Designing a minibinder against a BMC domain-containing protein

The target is a BMC domain-containing protein from the Terrabacteria group.

Target sequence: MKPQQHALGMIETKGVAGLVAAADAAAKTADVRVTLYEKADAGLVTIYVLGEVAAVKASVDAGGEAARQVGQLLATHVIPRPDASLWNMLEKLMPPE

Starting minibinder: SKLSPEELEKFIEAAIEAVVAIMIEIGFEESEDMIKKLVYEAMKNITEEEIKKDLEFFKKKLPKLSPRTRKEVEEYIKIMEKILQ

Predicted starting complex, target first:
């Protein structure tokens, strides 16, 4: 995996249905890696999407729309070229491969 | 809320099993421990409105799931329906 050349997508949602809806749609839409980040308060969940910029944008759009349909999409963001320090922090939260 | 701590724990366990089954089916590589933690945090203060949204979503999802995953999701659905009655 070469994360320094990849985009980072984020889908912020609330609740169990939002988590499942966003993760499922994002994973199915494009060739991306989808992972979870636990530092949610009050039931907020952030789903991270990793891959090439076009794939990440497509997956974040699809995941966000899926979460919106269950009523609890909070935000989406795409960072096309994250700084190296951001990747180093996120690498510690992801399983190896 | 109307749920005892024991009832809430069983409710959360059913949600965890349903979510874990779905994540395995879609090929998610996250550990079950991470999924458990996120589901627990999402559910420990779950409101009736959130349960209604979850129920609607999982009912719609059910026909698209494998038979093995459907079994876990059906159990979670049954519990949500009981709570909302």
């Amino acid at each position: 995996m070469k994360p320094q050349q990849h985009a980072l997508g984020m889908i912020e949602t609330k609740g169990v249905a939002g988590l499942v809806a966003a993760a499922d749609a994002a994973a199915k839409t494009a060739d991306v890696r989808v992972t979870l980040y636990e530092k949610a308060d009050a039931g907020l969940v952030t789903i991270y999407v990793l891959g090439e910029v076009a794939a990440v944008k497509a997956s974040v759009d699809a995941g966000g729309e899926a979460a919106r349909q269950v009523g609890q999409l909070l935000a989406t963001h795409v960072i096309p070229r994250p700084d190296a320090s951001l990747w180093n922090m996120l690498e510690k939260l992801m399983p190896p491969e | 809320s109307k749920l005892s701590p024991e009832e809430l724990e069983k409710f959360i366990e059913a949600a965890i099993e349903a979510v874990v089954a779905i994540m395995i089916e879609i090929g998610f590589e996250e550990s079950e421990d991470m999924i458990k933690k996120l589901v627990y945090e999402a559910m420990k203060n779950i409101t009736e409105e959130e349960i209604k949204k979850d129920l609607e979503f999982f009912k719609k999802k059910l026909p698209k799931l494998s038979p093995r995953t459907r079994k876990e999701v059906e159990e979670y659905i049954k519990i949500m329906e009981k709570i909302l009655q």

All structures and effects on binding described here are computed predictions, not measurements.

1. What happens when the binder changes from K to R at position 37, in its second helix? Predicted affinity stays about the same. K37 lies against the target's E38 and forms a salt bridge with it, whereas R37 keeps the positive charge but only grazes that residue. The bridge appears to contribute little in this setting, and the starting design remains the incumbent.

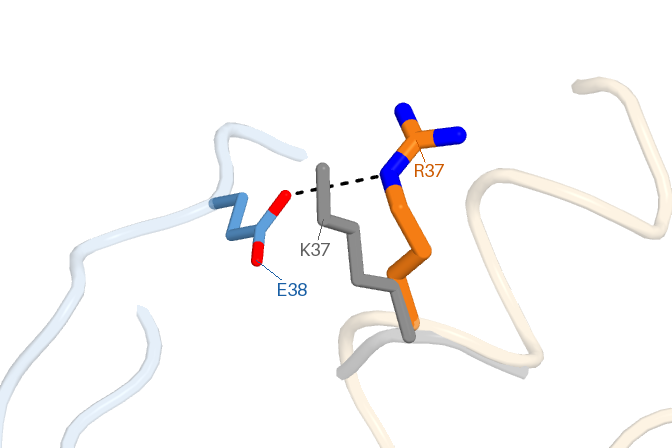
K to R at binder position 37 beside target E38, with the old side chain gray, the new one orange and target residues blue. Here and below, any dashes link polar atoms that lie close in one sampled model; a bond that most other predictions lack is treated as absent in the text.

2. What if K to R at position 37 comes with M to K at position 34, in the same helix? This design ranks higher and becomes the incumbent, carrying both replacements forward. M34 rests against the target's E38. K34 keeps that contact, meets target L36 and donates a hydrogen bond to its backbone, which the binder's E30 now bonds to as well. R37 again only brushes target E38. Since that replacement makes little difference alone, the gain probably comes from the lysine anchoring the binder to a target strand.

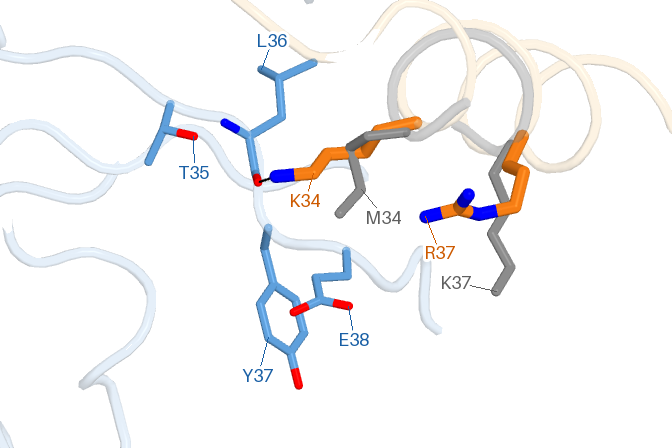
M to K at binder position 34 and K to R at 37, with target T35, L36, Y37 and E38.

3. How does the binder fare with K to H at position 34 and D to T at position 54, in the third helix? It is predicted to bind far worse. The shorter H34 hardly reaches target L36 and loses the backbone hydrogen bond. D54 accepts hydrogen bonds from the backbone of target A17 and from Q72, while T54 makes no lasting contact. Polar anchors disappear at separate sites, so the loss cannot be assigned to either replacement.

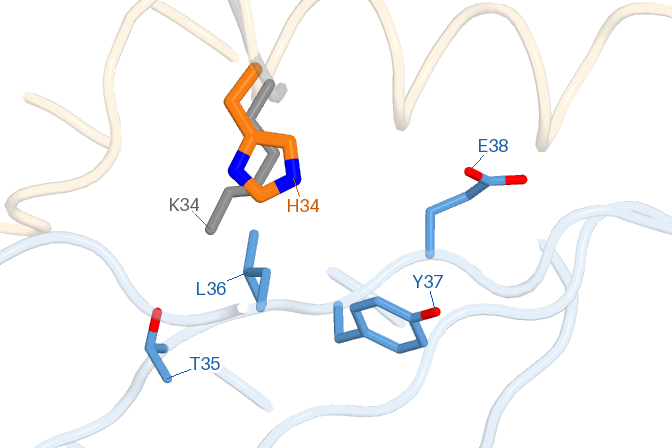
K to H at binder position 34, with target T35, L36, Y37 and E38.

4. What does V to F at position 39, in the binder's second helix, do? Predicted affinity decreases. V39 only skims the target's V16, and F39 settles against both V16 and L19. Other contacts shift, however: the binder's V19 trades target V20 for V16, and its L38 and E41 leave target A40. The large ring may add its own contacts at the expense of the surrounding fit.

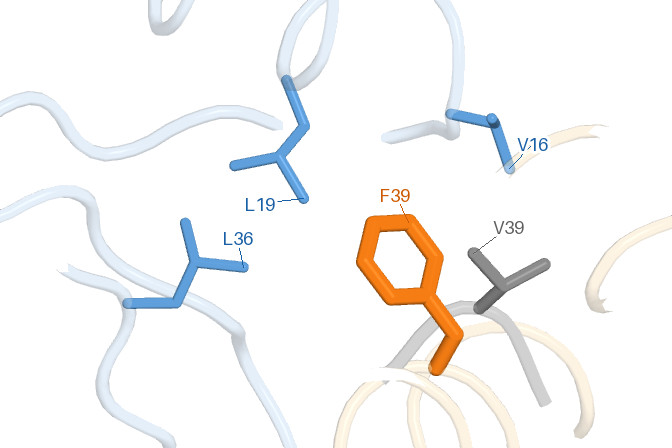
V to F at binder position 39, with target V16, L19 and L36.

5. What is the effect of F to L at position 57, in the third helix? The design ranks lower. F57 covers a hydrophobic patch formed by the target's A17, V20, A21 and V70, and L57 no longer reaches A21. The binder's F58 also loses target A17, and its K53 loses a hydrogen bond to the backbone of target G71. Leucine is hydrophobic too, so the patch seems to favor the breadth of the ring.

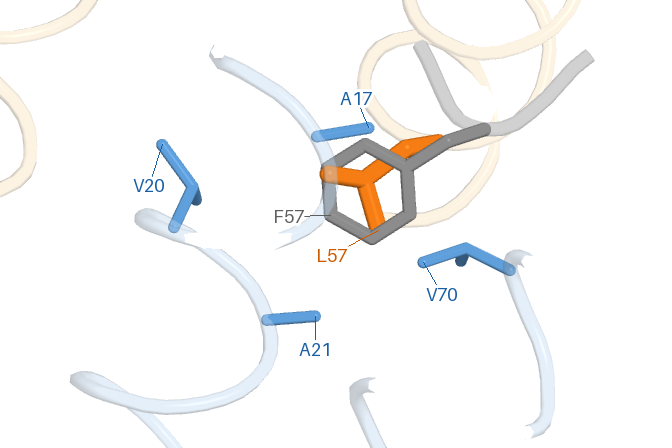
F to L at binder position 57, with target A17, V20, A21 and V70.

6. What comes of L to A at position 38, in the second helix, with E to V at position 50, in the third? The pair is predicted to be tolerated, with no real change, and the incumbent stays. L38 touches the target's L36, K39 and A40, while A38 touches L36 and V45. V50 still meets target K14 but cannot form the salt bridge that E50 makes. Neither the leucine nor the bridge looks essential, though the replacements could offset each other.

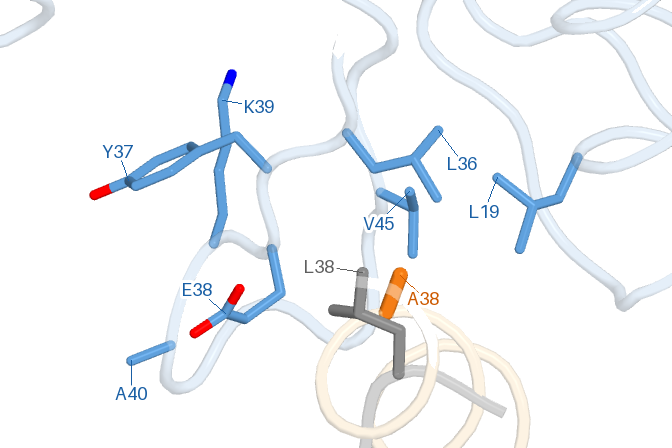
L to A at binder position 38, with target L19, L36, Y37, E38, K39, A40 and V45.

7. How does A to G at position 42, in the binder's second helix, turn out? It is predicted to bind worse. The alanine sits lightly against target V16 and G43, and glycine keeps only a faint contact with G43. The binder's L38 and E41 also come away from target A40. Removing the methyl group probably leaves a gap, and glycine's flexibility may weaken the helix.

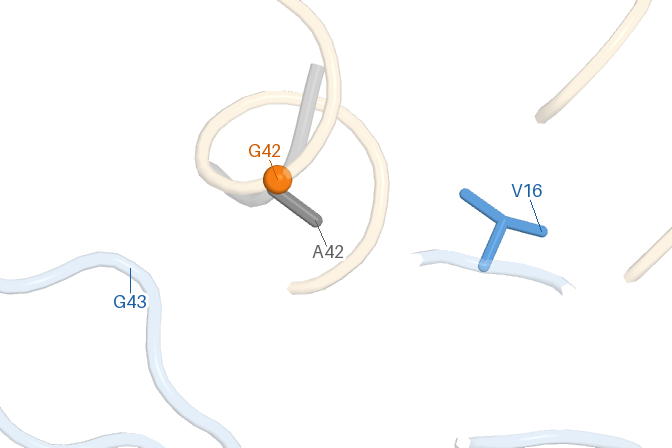
A to G at binder position 42, with target V16 and G43.

8. How does A to V at position 42 turn out? Predicted affinity increases, and this design takes over as the incumbent. Where alanine makes only glancing contact, V42 nestles against the target's G15 and V16. The binder's N45 also gains contact with target A42 and G43, and its E50 adds a backbone hydrogen bond with target Q72. The order of glycine, alanine and valine suggests a small space that rewards being filled.

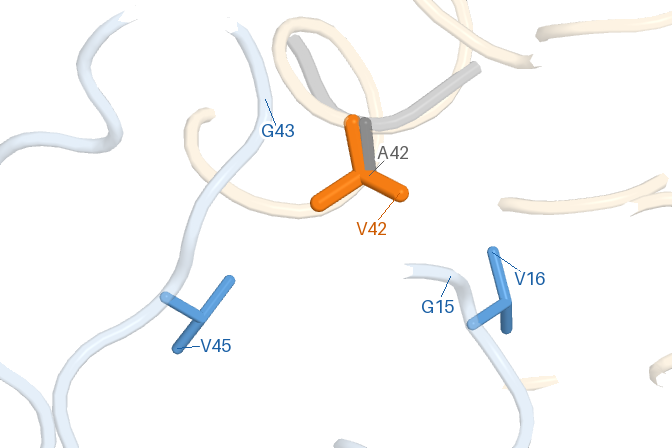
A to V at binder position 42, with target G15, V16, G43 and V45.

9. What follows from I to K at position 26, in the first helix, with F to V at position 57? The design ranks far lower. Like I26, K26 lies against the target's D24, and it adds a salt bridge there, but it also brings positive charge near target K28. V57 retains target A17 and V70 while losing V20 and A21. Poorer coverage of that patch fits the result with leucine, although the lysine may share the blame.

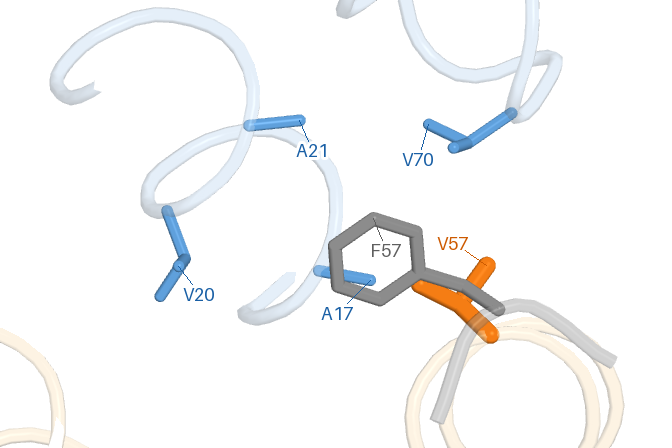
F to V at binder position 57, with target A17, V20, A21 and V70.

10. Does it matter if the binder has K to L at both position 34 and position 61, the latter in the third helix? Predicted affinity decreases sharply. L34 leans on the target's E38 and has no polar group to bond with the backbone of target L36. The binder's E30 loses its bond to that backbone too. K61 has only a slight contact with target D24 and L61 has no stable one, so position 34 is the likelier cause, though this design does not isolate it.

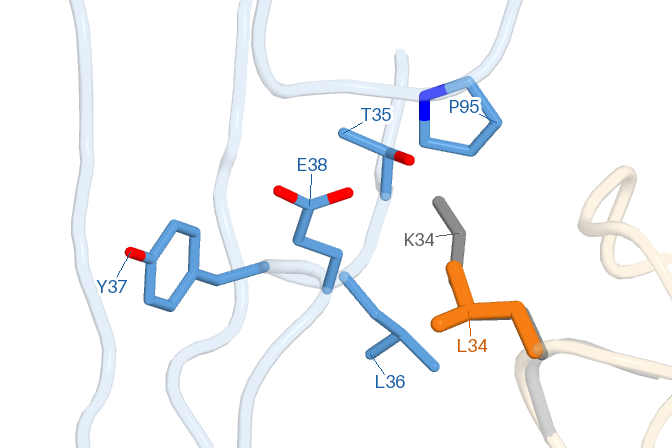
K to L at binder position 34, with target T35, L36, Y37, E38 and P95.

11. What about E to Q at position 30, in the loop after the first helix, with E to R at position 50? Together they are predicted to be severely damaging. Q30 keeps the hydrogen bond to target T35 and the contact with L36, but not the bond to the L36 backbone. R50 turns a salt bridge with target K14 into a meeting of like charges, and the backbone bond with target Q72 goes. Either replacement could be responsible. The tolerated valine at position 50 suggests that repulsion there would cost more than a missing bridge.

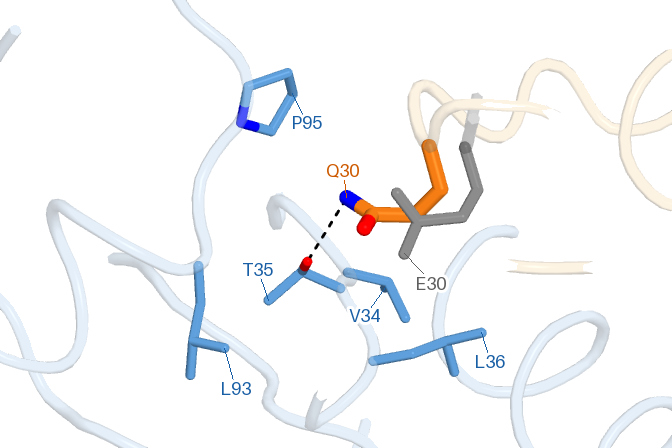
E to Q at binder position 30, with target V34, T35, L36, L93 and P95.

12. How do F to Y at position 28 and E to A at position 30, both in that loop, affect the binder? It is predicted to bind much worse. F28 spans A23 and A27 on a target helix and V34 and L36 on a target strand. Y28 leaves the helix, lies along V34, T35 and L36, and hydrogen bonds to the L36 backbone. A30 gives up the glutamate's hydrogen bonds and scarcely meets target T35. The tyrosine's new bond apparently cannot make up for the combined losses.

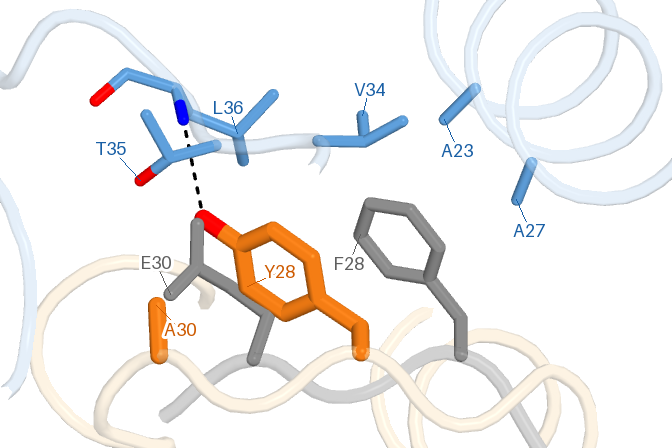
F to Y at binder position 28 and E to A at 30, with target A23, A27, V34, T35 and L36.

13. What does K to I at position 34 do on its own? This design ranks well below the incumbent, a large drop. K34 lies along the target's L36 and bonds to its backbone, whereas I34 makes only marginal contact. A short, branched hydrocarbon has neither the reach nor the hydrogen bond donor of lysine, which probably explains the loss.

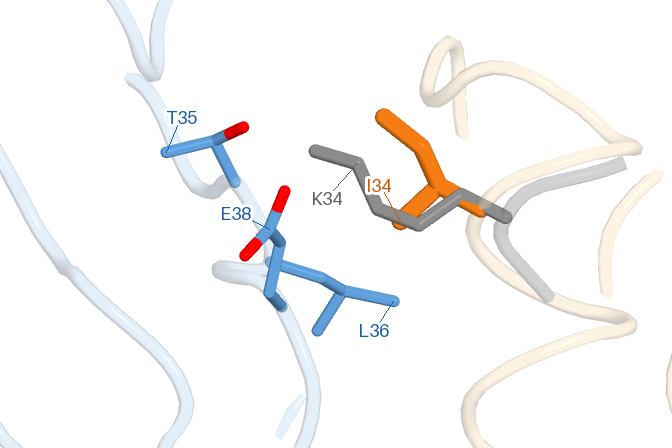
K to I at binder position 34, with target T35, L36 and E38.

14. What is the result of E to V at position 29 with E to R at position 30, in the binder's loop? Predicted affinity decreases steeply. E29 only brushes target V34, but E30 bonds to target T35 and the L36 backbone. Neither V29 nor R30 holds a contact with the target. Position 30 has more to lose and is the more plausible cause, although every replacement there so far has come with another.

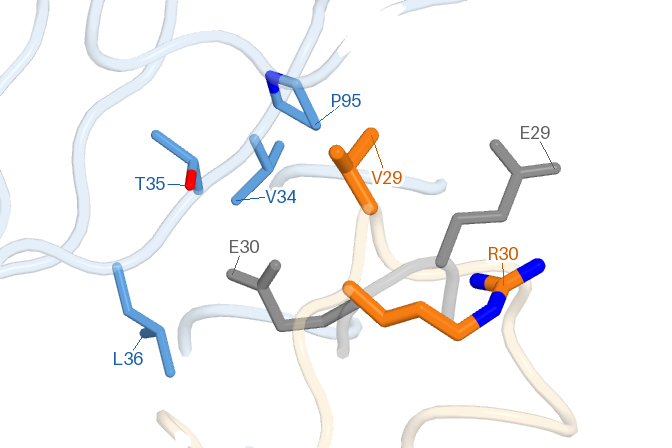
E to V at binder position 29 and E to R at 30, with target V34, T35, L36 and P95.

15. How does the binder respond to D to W at position 54 with K to H at position 61? It ranks much lower, and the prediction cannot place it on the target with confidence. In the incumbent, D54 bonds to the backbone of target V16 and A17 and to Q72, while K61 is peripheral. Aspartate suits the exposed backbone amides at the start of a helix, and a bulky tryptophan could not accept those bonds. Without a reliable structure, this explanation remains tentative.

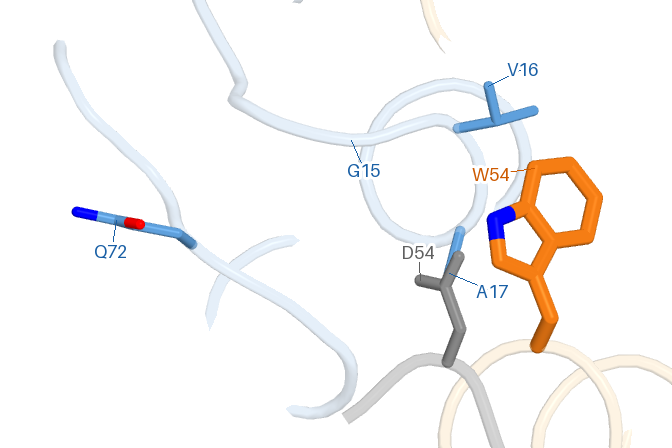
D to W at binder position 54, with target G15, V16, A17 and Q72.

16. What happens with K to M at position 34, which restores the starting residue? The replacement is predicted to be highly damaging. M34 contacts the target's P95 instead of L36, and the backbone hydrogen bond is gone. The binder's E30 also loses its hold on target L36. Methionine is long and flexible like lysine, so the charged amino group appears to be what counts, both for its own bond and perhaps for positioning E30.

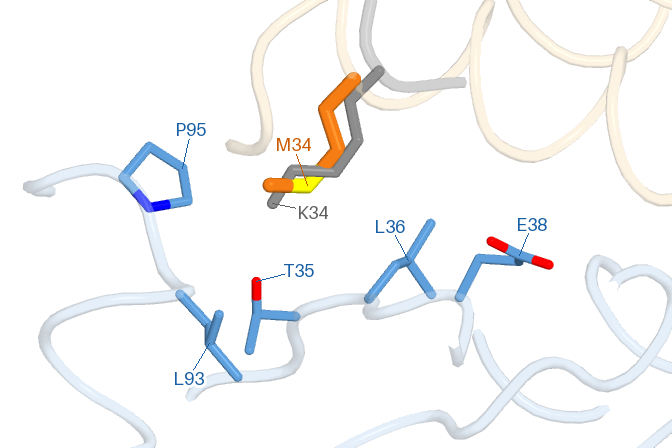
K to M at binder position 34, with target T35, L36, E38, L93 and P95.

17. What does K to Y at position 53, in the third helix, bring? The design is predicted to bind worse. K53 runs along the target's G71 and Q72 and bonds to the G71 backbone. Y53 extends the contact to target V70 but loses that bond, and the binder's E50 and D54 lose backbone bonds with target Q72 and V16, respectively. The extra surface seems a poor trade for this polar network.

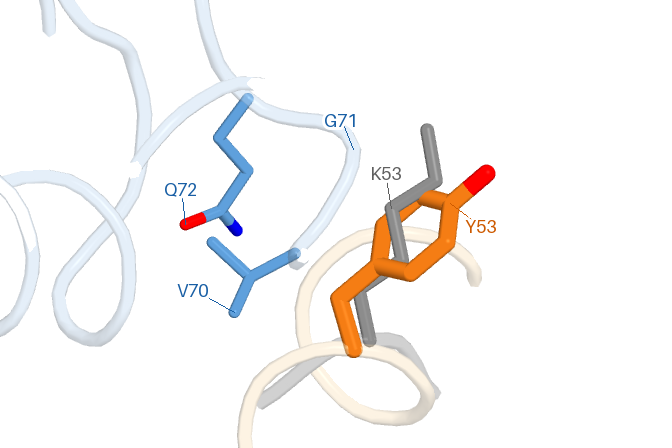
K to Y at binder position 53, with target V70, G71 and Q72.

The best design overall is design 8, which carries M to K at position 34, K to R at position 37 and A to V at position 42. It ranks far higher than the starting design, and its interface is predicted with confidence.

Final minibinder: SKLSPEELEKFIEAAIEAVVAIMIEIGFEESEDKIKRLVYEVMKNITEEEIKKDLEFFKKKLPKLSPRTRKEVEEYIKIMEKILQ

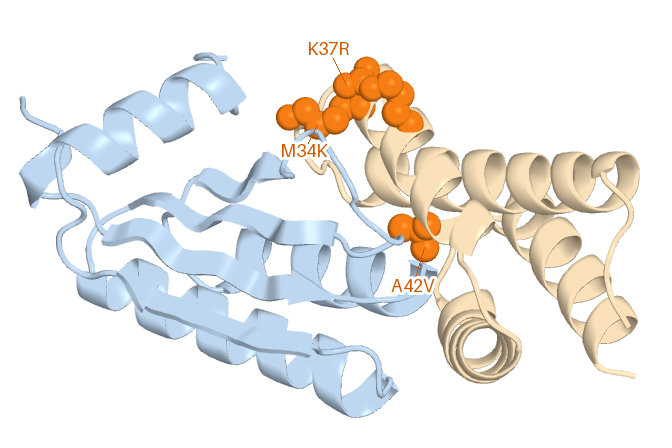
The final complex, with the target pale blue, the binder pale orange and side chains that differ from the start as orange spheres.

What does this target want from a binder? The predictions favor hydrophobic coverage of the target helix around V16 and V20, flanked by hydrogen bonds to the target's backbone. Binder position 57 prefers a broad aromatic ring and position 42 a compact hydrophobic side chain such as valine. The binder's V19, M23, F28, M43 and F58 supply further nonpolar contact, though none is tested alone.

Among the polar anchors, the clearest preference is for lysine at binder position 34, bonding to the backbone of target L36. Lysine is also favored at position 53, beside target G71. Glutamate at position 30 and aspartate at position 54 look worth keeping, on evidence from paired replacements only. Positions 37, 38 and 50 appear more forgiving.

The predictions argue against hydrophobic residues at binder position 34, phenylalanine at 39, glycine at 42, tyrosine at 53 and smaller side chains at 57. Less certainly, they disfavor a positive charge facing the target's K14.